Q: What surface of the target does the binder cover?

A: Mostly loops, where tryptophan, tyrosine and valine side chains lie among charged residues. The target is a thioredoxin fold domain-containing protein from Candidatus Methanomethylicaceae.

Q: The target sequence is: MSASIVDVSDKDFESLLDRNPIVVVEFWDPWCSICSEMAPVYEELAKKHRSEAVFAKLNMRENRKKPDEYEVYVTPTFIIFKDGREVQRLGGLIEPEKLEEELVGRIHSP

The starting minibinder, 81 residues long, is: MRRRRRRRSRRGVRKMLRHVLEFVDAQFPKEAQEETKAKLRELAEKSVDKLLAFLEKQAEAQGKDAEFVRDFLERMREVAQ

The predicted pose of the binder on its target:
Amino acid sequence: MSASIVDVSDKDFESLLDRNPIVVVEFWDPWCSICSEMAPVYEELAKKHRSEAVFAKLNMRENRKKPDEYEVYVTPTFIIFKDGREVQRLGGLIEPEKLEEELVGRIHSP
Amino acid sequence: MRRRRRRRSRRGVRKMLRHVLEFVDAQFPKEAQEETKAKLRELAEKSVDKLLAFLEKQAEAQGKDAEFVRDFLERMREVAQ
């Protein structure tokens, strides 16, 4: 169990955004092999930056409302929210080093 | 009314195609991506059913989990409506 990444659902998604200035949400699917490959990278990113942002993941097989609302259909997809608004998204598989660079840059950007 | 349906339908197919191309980029090996995407773009102008059947066949050939692929295809059928 990772203390660095929280599970979020359709029901508590907006509450998570309302309570936290910067949130990263991974939209994932348990049968997505690429999502499995990305998991350790996301865990490390969350550990490194948990004082700066909340890191969450949403299981798209169990939650259909928020993926439809944000038009997320491909996994993995990472969306960065600032003050409840989407400010960046990264879709599909990117090399692990590039994913970290992009997410870190968005977390530290004003 | 008839213009509304055609325009919404075309918009849906274009949106579906965008996500299908993203799926190929995310899930297929690099060397298979261009040929697969070219065929998908061609089929998008003809038949959503044929497009999705082709994608299913190609994804299975790439070893993707059958339920994962079927779930994506079901969502794409809804997007295309």
């Amino acid at each position: 169990m990772s203390a660095s990444i929280v599970d979020v659902s359709d029901k508590d998604f907006e509450s998570l955004l309302d309570r936290n200035p910067i949130v990263v949400v991974e939209f994932w699917d348990p049968w997505c092999s690429i999502c499995s490959e990305m998991a350790p990278v996301y865990e490390e990113l969350a550990k490194k930056h948990r004082s700066e942002a909340v890191f969450a993941k949403l299981n798209m097989r169990e939650n259909r409302k928020k993926p439809d609302e944000y038009e997320v259909y491909v996994t993995p997809t990472f969306i960065i929210f600032k003050d409840g608004r989407e400010v960046q998204r990264l879709g599909g598989l990117i090399e692990p080093e590039k994913l970290e660079e992009e997410l870190v840059g968005r977390i530290h950007s004003p | 009314m008839r213009r509304r349906r055609r325009r919404r339908s075309r918009r849906g197919v274009r949106k579906m195609l965008r996500h299908v191309l993203e799926f190929v980029d995310a899930q297929f090996p690099k060397e298979a991506q261009e040929e697969t995407k070219a065929k998908l773009r061609e089929l998008a102008e003809k038949s959503v059913d044929k497009l999705l059947a082709f994608l299913e066949k190609q994804a299975e050939a790439q070893g993707k989990d059958a339920e994962f692929v079927r779930d994506f295809l079901e969502r794409m059928r809804e997007v295309a409506q």

How do they meet?

A: Chiefly through the binder's first and fourth helices. Binder Asp65 and Phe68 rest against target Trp31, while binder His19, Phe72, Arg75, Met76 and Val79 gather around target Tyr73. All structures and binding outcomes here are computed, and none has been measured.

Q: How would you characterise the outcome of Phe68Tyr in the binder?

A: Predicted binding improves, making this the best design so far. The ring, in helix 4, still lies against target Asp29, Trp31 and Cys32, and the added hydroxyl allows a hydrogen bond to target Thr75. Gaining a polar contact without giving up packing probably explains the benefit.

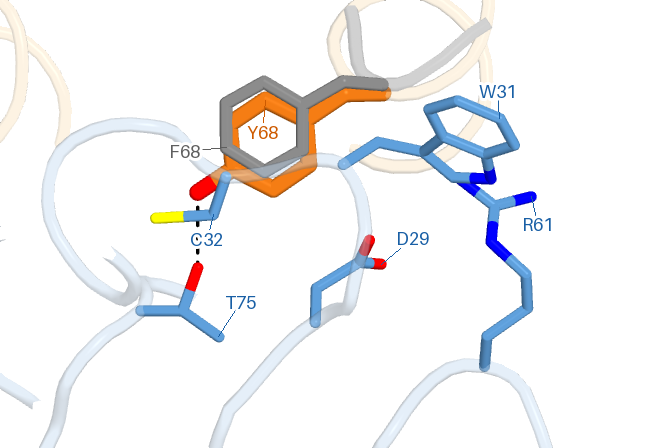
Phe68Tyr, with the old side chain gray, the new one orange, and target Asp29, Trp31, Cys32, Arg61 and Thr75 blue. In every panel, a dashed line is a polar contact in that particular model; only those that persist from model to model count as bonds in the text.

Q: Is the effect of Glu22Arg on affinity positive, negative or null?

A: Essentially null in the prediction, so Glu22 stays. Either side chain at this helix 1 position only grazes target Val74, which may be why reversing the charge matters so little.

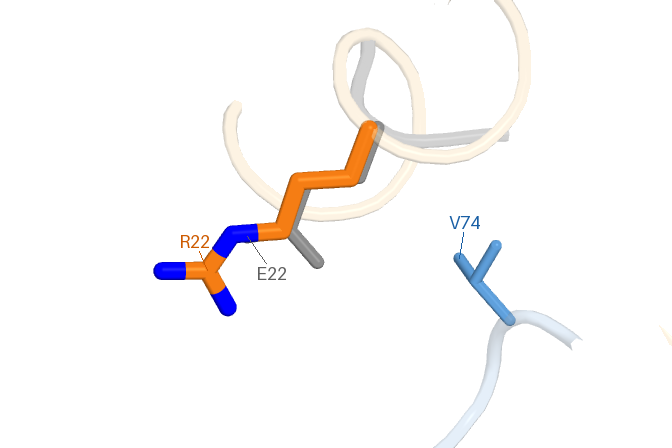
Glu22Arg beside target Val74.

Q: Does the His19Arg mutant retain less affinity than the best design so far?

A: Yes, it is predicted to retain far less. Histidine in helix 1 fits against target Glu71 and Tyr73, whereas arginine keeps only Tyr73, and binder Tyr68 also loses its packing against target Trp31. The compact ring seems to seat the binder better than a long, flexible chain does.

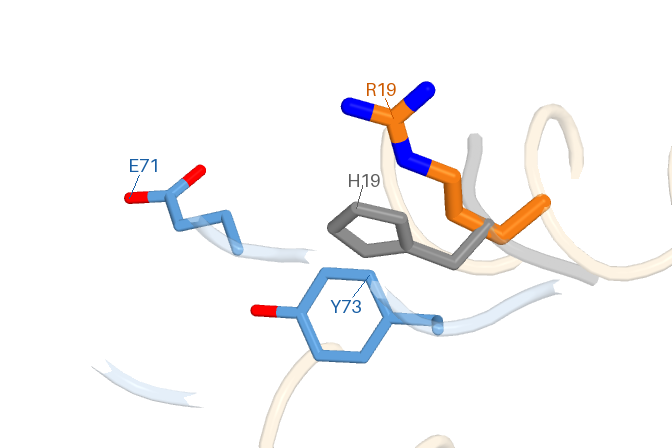
His19Arg with target Glu71 and Tyr73.

Q: Would you keep Tyr68Phe + Phe72Leu or drop it?

A: Drop it; modelled binding suffers badly. These helix 4 changes remove the hydroxyl that bonds to target Thr75 and the ring that covers target Tyr73 and Val74. The mutant cannot be placed reliably on the target, so its contacts are unknown, and this pair alone cannot apportion the blame.

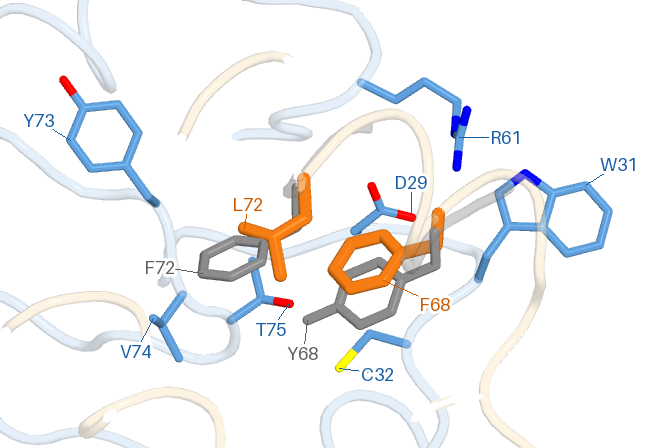
Tyr68Phe + Phe72Leu laid onto the earlier design's pose, near target Trp31, Tyr73, Val74 and Thr75.

Q: What is the binding outcome of Tyr68Thr + Phe72Glu?

A: Predicted binding is greatly impaired, and no dependable arrangement emerges. Threonine is probably too short to replace the ring against target Trp31, and glutamate would bring a charge to the largely nonpolar patch at target Tyr73 and Val74. Either could contribute.

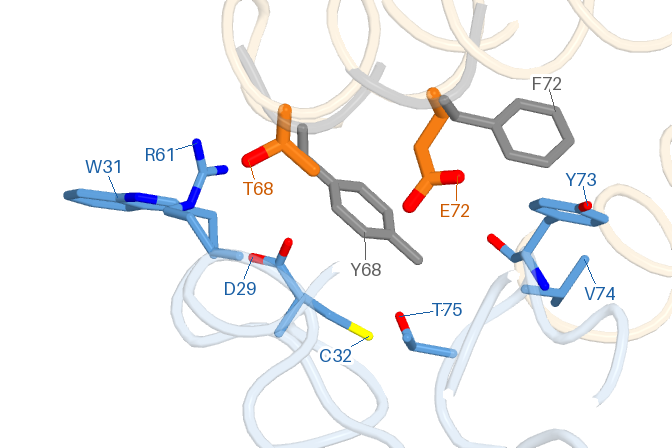
Tyr68Thr + Phe72Glu overlaid on the earlier design's pose, near target Trp31, Tyr73, Val74 and Thr75.

Q: Is Lys15Met + Asp71Leu positive, negative or neutral for affinity?

A: Strongly negative, as computed. Binder Lys15 in helix 1 forms a salt bridge with target Glu71, and binder Asp71 in helix 4 forms one with target Arg64. Their nonpolar replacements only brush the target. Losing both bridges apparently outweighs relieving any repulsion between binder Asp71 and target Asp29.

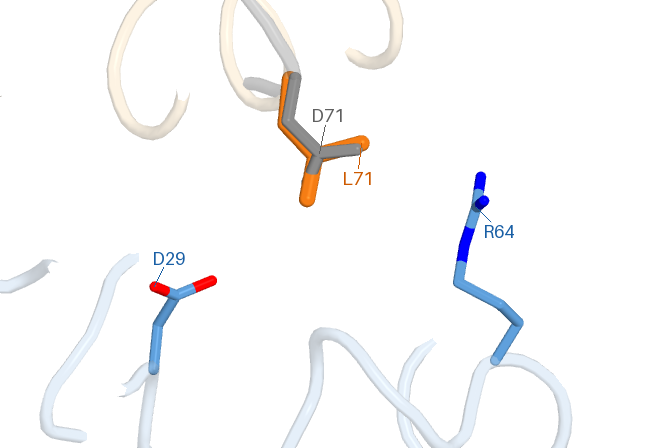
Asp71Leu with target Asp29 and Arg64.

Q: Does Arg18Asn + Phe72Leu hold the target less tightly than the best design so far?

A: Yes, its expected hold is much weaker, and its placement is uncertain. Beforehand, binder Arg18 in helix 1 scarcely reaches target Glu71, while binder Phe72 sits against target Tyr73 and Val74. That makes the lost ring the likelier cause, though the pair does not prove it.

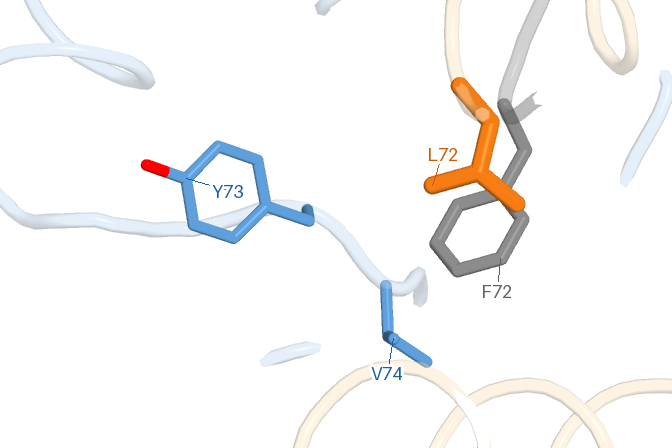
Phe72Leu beside target Tyr73 and Val74.

Q: Should Phe23Val be kept or dropped?

A: Dropped; predicted binding falls sharply, with no trustworthy bound structure. Binder Phe23 in helix 1 makes only glancing contact with target Val74, so its target contacts don't explain the loss. The ring might instead support the binder's own fold.

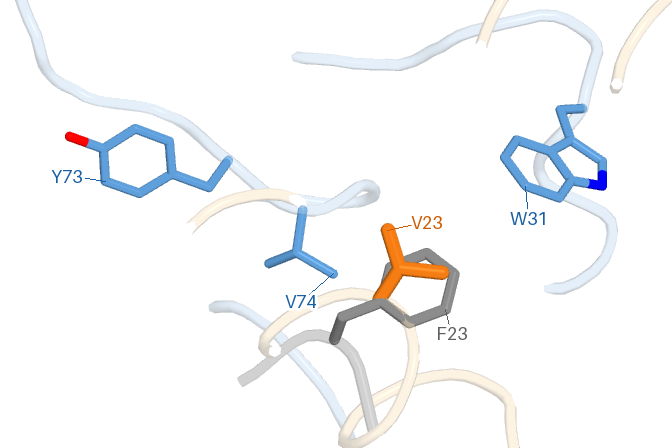
Phe23Val with target Trp31, Tyr73 and Val74.

Q: How does binding fare with Glu22Leu + Phe23Glu?

A: It is computed to be severely impaired. Both original residues just skim target Val74, and the mutant's position is unresolved, so the contacts offer no explanation. Given Phe23Val, replacing that ring with a charge is a plausible cause.

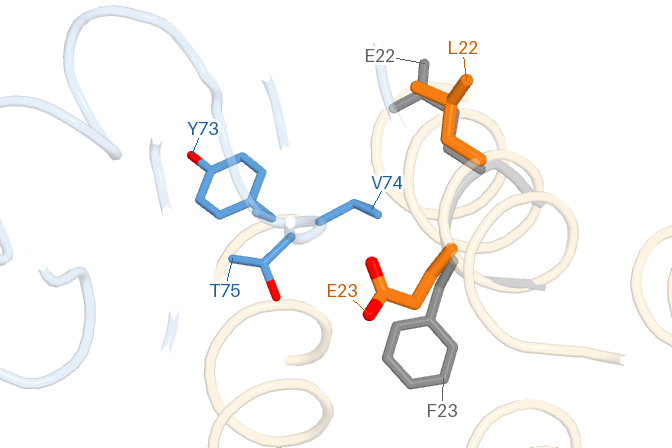
Glu22Leu + Phe23Glu laid onto the earlier design's pose, near target Tyr73, Val74 and Thr75.

Q: Does Lys15Tyr + Phe72Trp move affinity up, down or not at all?

A: Far down, in the prediction. Binder Tyr15 trades the salt bridge to target Glu71 for a hydrogen bond, and leans on target Glu71 and Tyr73. Binder Trp72 hydrogen-bonds to the backbone of target Tyr73 but loses phenylalanine's packing, and binder Arg75 also loses its contact with that tyrosine. The new bonds seem poor compensation for the charge pair and the close fit.

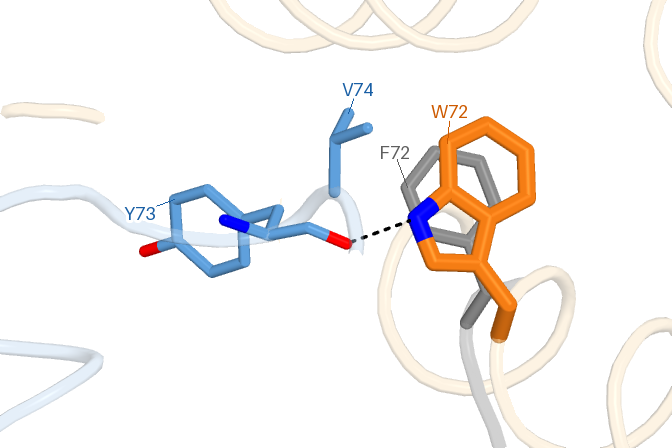
Phe72Trp beside target Tyr73 and Val74.

Q: Does Asp65Tyr leave less affinity than the best design so far has?

A: Yes, predicted affinity is lower. This binder loop residue lies against target Trp31 both before and after, so the contacts don't reveal why. A small polar side chain may suit the loop better.

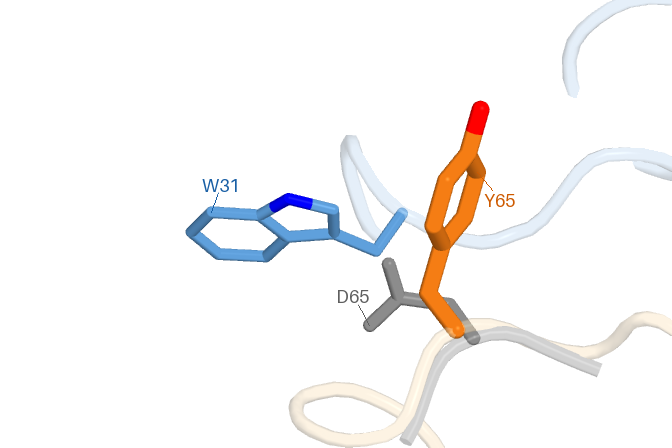
Asp65Tyr beside target Trp31.

Q: Would you keep or drop Phe72Leu on its own?

A: Drop it; modelled binding suffers greatly, and the binder has no well-defined position. This change alone is thus enough for a large loss, though its earlier partners are not shown to be harmless. Leucine is hydrophobic too, so target Tyr73 and Val74 appear to need phenylalanine's size and flat shape.

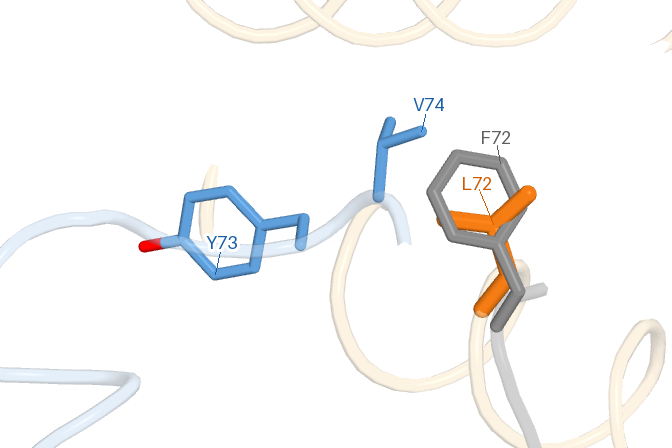
Phe72Leu with target Tyr73 and Val74.

Q: How would you describe binding with Phe23Tyr + Glu67Leu?

A: Much impaired, according to the prediction. Yet binder Tyr23 now presses on target Val74, and binder position 67 in helix 4 goes from grazing target Arg61 to resting on target Trp31. Binder Asp71 even gains a salt bridge with target Arg61. These gains leave the loss unexplained, and show that added contacts need not make a better design.

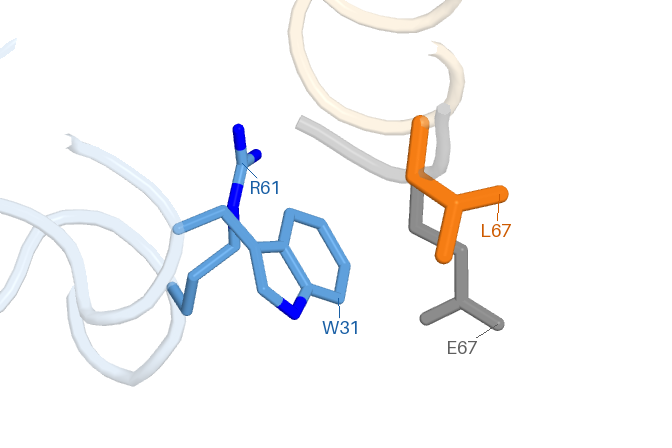
Glu67Leu with target Trp31 and Arg61.

Q: Is the effect of Phe23Trp + Arg75Tyr positive, negative or null?

A: The computed effect is strongly negative, with no reliable placement. Binder Arg75 in helix 4 normally hydrogen-bonds to the backbone of target Met60 and lies along target Arg64 and Tyr73, despite sharing Arg64's charge. Tyrosine may not reproduce that, but the change at sensitive position 23 could equally be responsible.

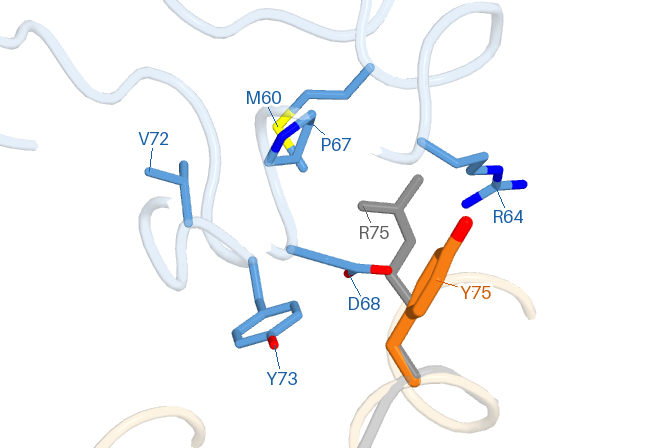
Arg75Tyr overlaid on the earlier design's pose, near target Met60, Arg64, Pro67 and Tyr73.

Q: Does Gln27His + Asp65Asn retain less affinity than the best design so far?

A: No, it is predicted to hold more, and both changes are carried forward. Like glutamine, binder His27 in helix 1 touches target Ile34 and hydrogen-bonds to the backbone of target Thr75. Binder Asn65 stays against target Trp31, and binder Lys15 gains packing against target Glu71. The fit may be subtly better, but neither change can be credited alone.

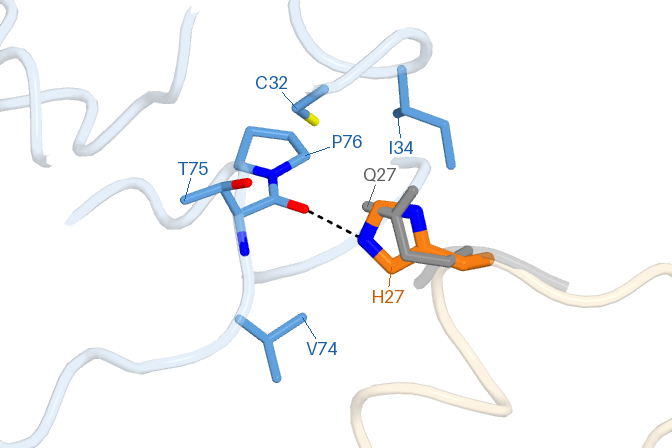
Gln27His with target Cys32, Ile34, Val74, Thr75 and Pro76.

Q: Would you keep Lys15Arg + Leu51Ala or drop it?

A: Keep it; predicted binding improves. Binder Arg15 preserves the salt bridge with target Glu71, and binder Arg18 now forms one there too. Binder position 51, in helix 3, has no consistent target contact either way. The added charge pairing is a likely explanation, although an indirect effect of alanine remains possible.

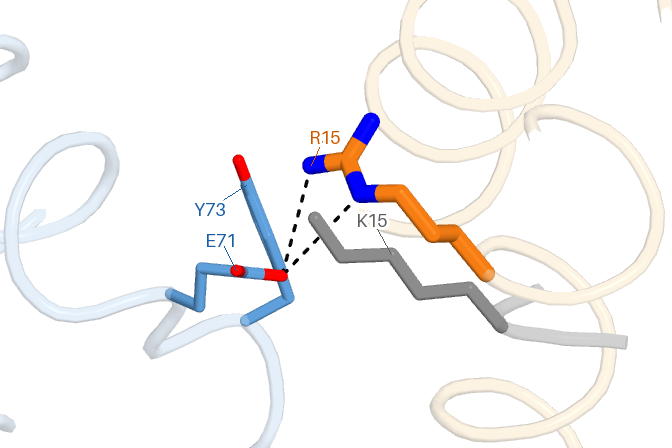
Lys15Arg with target Glu71 and Tyr73.

Q: Which design is best overall?

A: The one carrying Lys15Arg + Gln27His + Leu51Ala + Asp65Asn + Phe68Tyr. It is predicted to bind far better than the start, and its interface is modelled with confidence.

Its sequence is: MRRRRRRRSRRGVRRMLRHVLEFVDAHFPKEAQEETKAKLRELAEKSVDKALAFLEKQAEAQGKNAEYVRDFLERMREVAQ

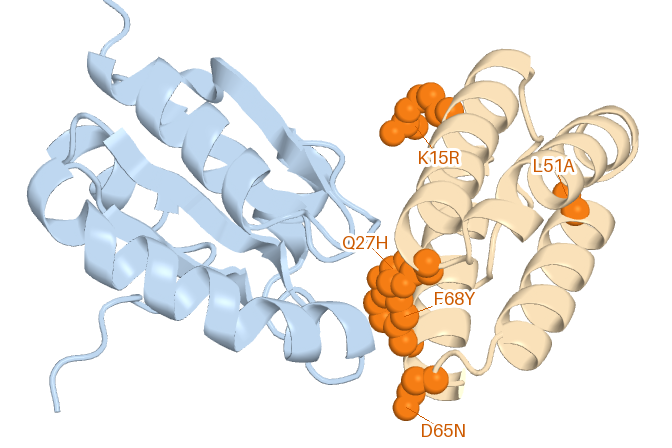
The whole final complex, with the target pale blue, the binder pale orange, and side chains that differ from the start as orange spheres.

Q: What does this target want from a binder?

A: The predictions favor well-fitted aromatic rings in helix 4: tyrosine at 68, to cover target Trp31 and bond to target Thr75, and phenylalanine at 72 against target Tyr73 and Val74. Histidine at binder position 19 helps enclose that target tyrosine, along with binder Arg75, Met76 and Val79, though those three are not tested individually.

Around this core, they favor positive side chains at binder positions 15 and 18 facing target Glu71, and an acid at binder position 71 facing target Arg61 and Arg64. Binder His27 and a small polar Asn65 are favored as a pair.

They disfavor stripping out the salt bridges, putting arginine at binder position 19 or tyrosine at 65, and replacing binder Phe72 or Phe23, even though the latter hardly meets the target.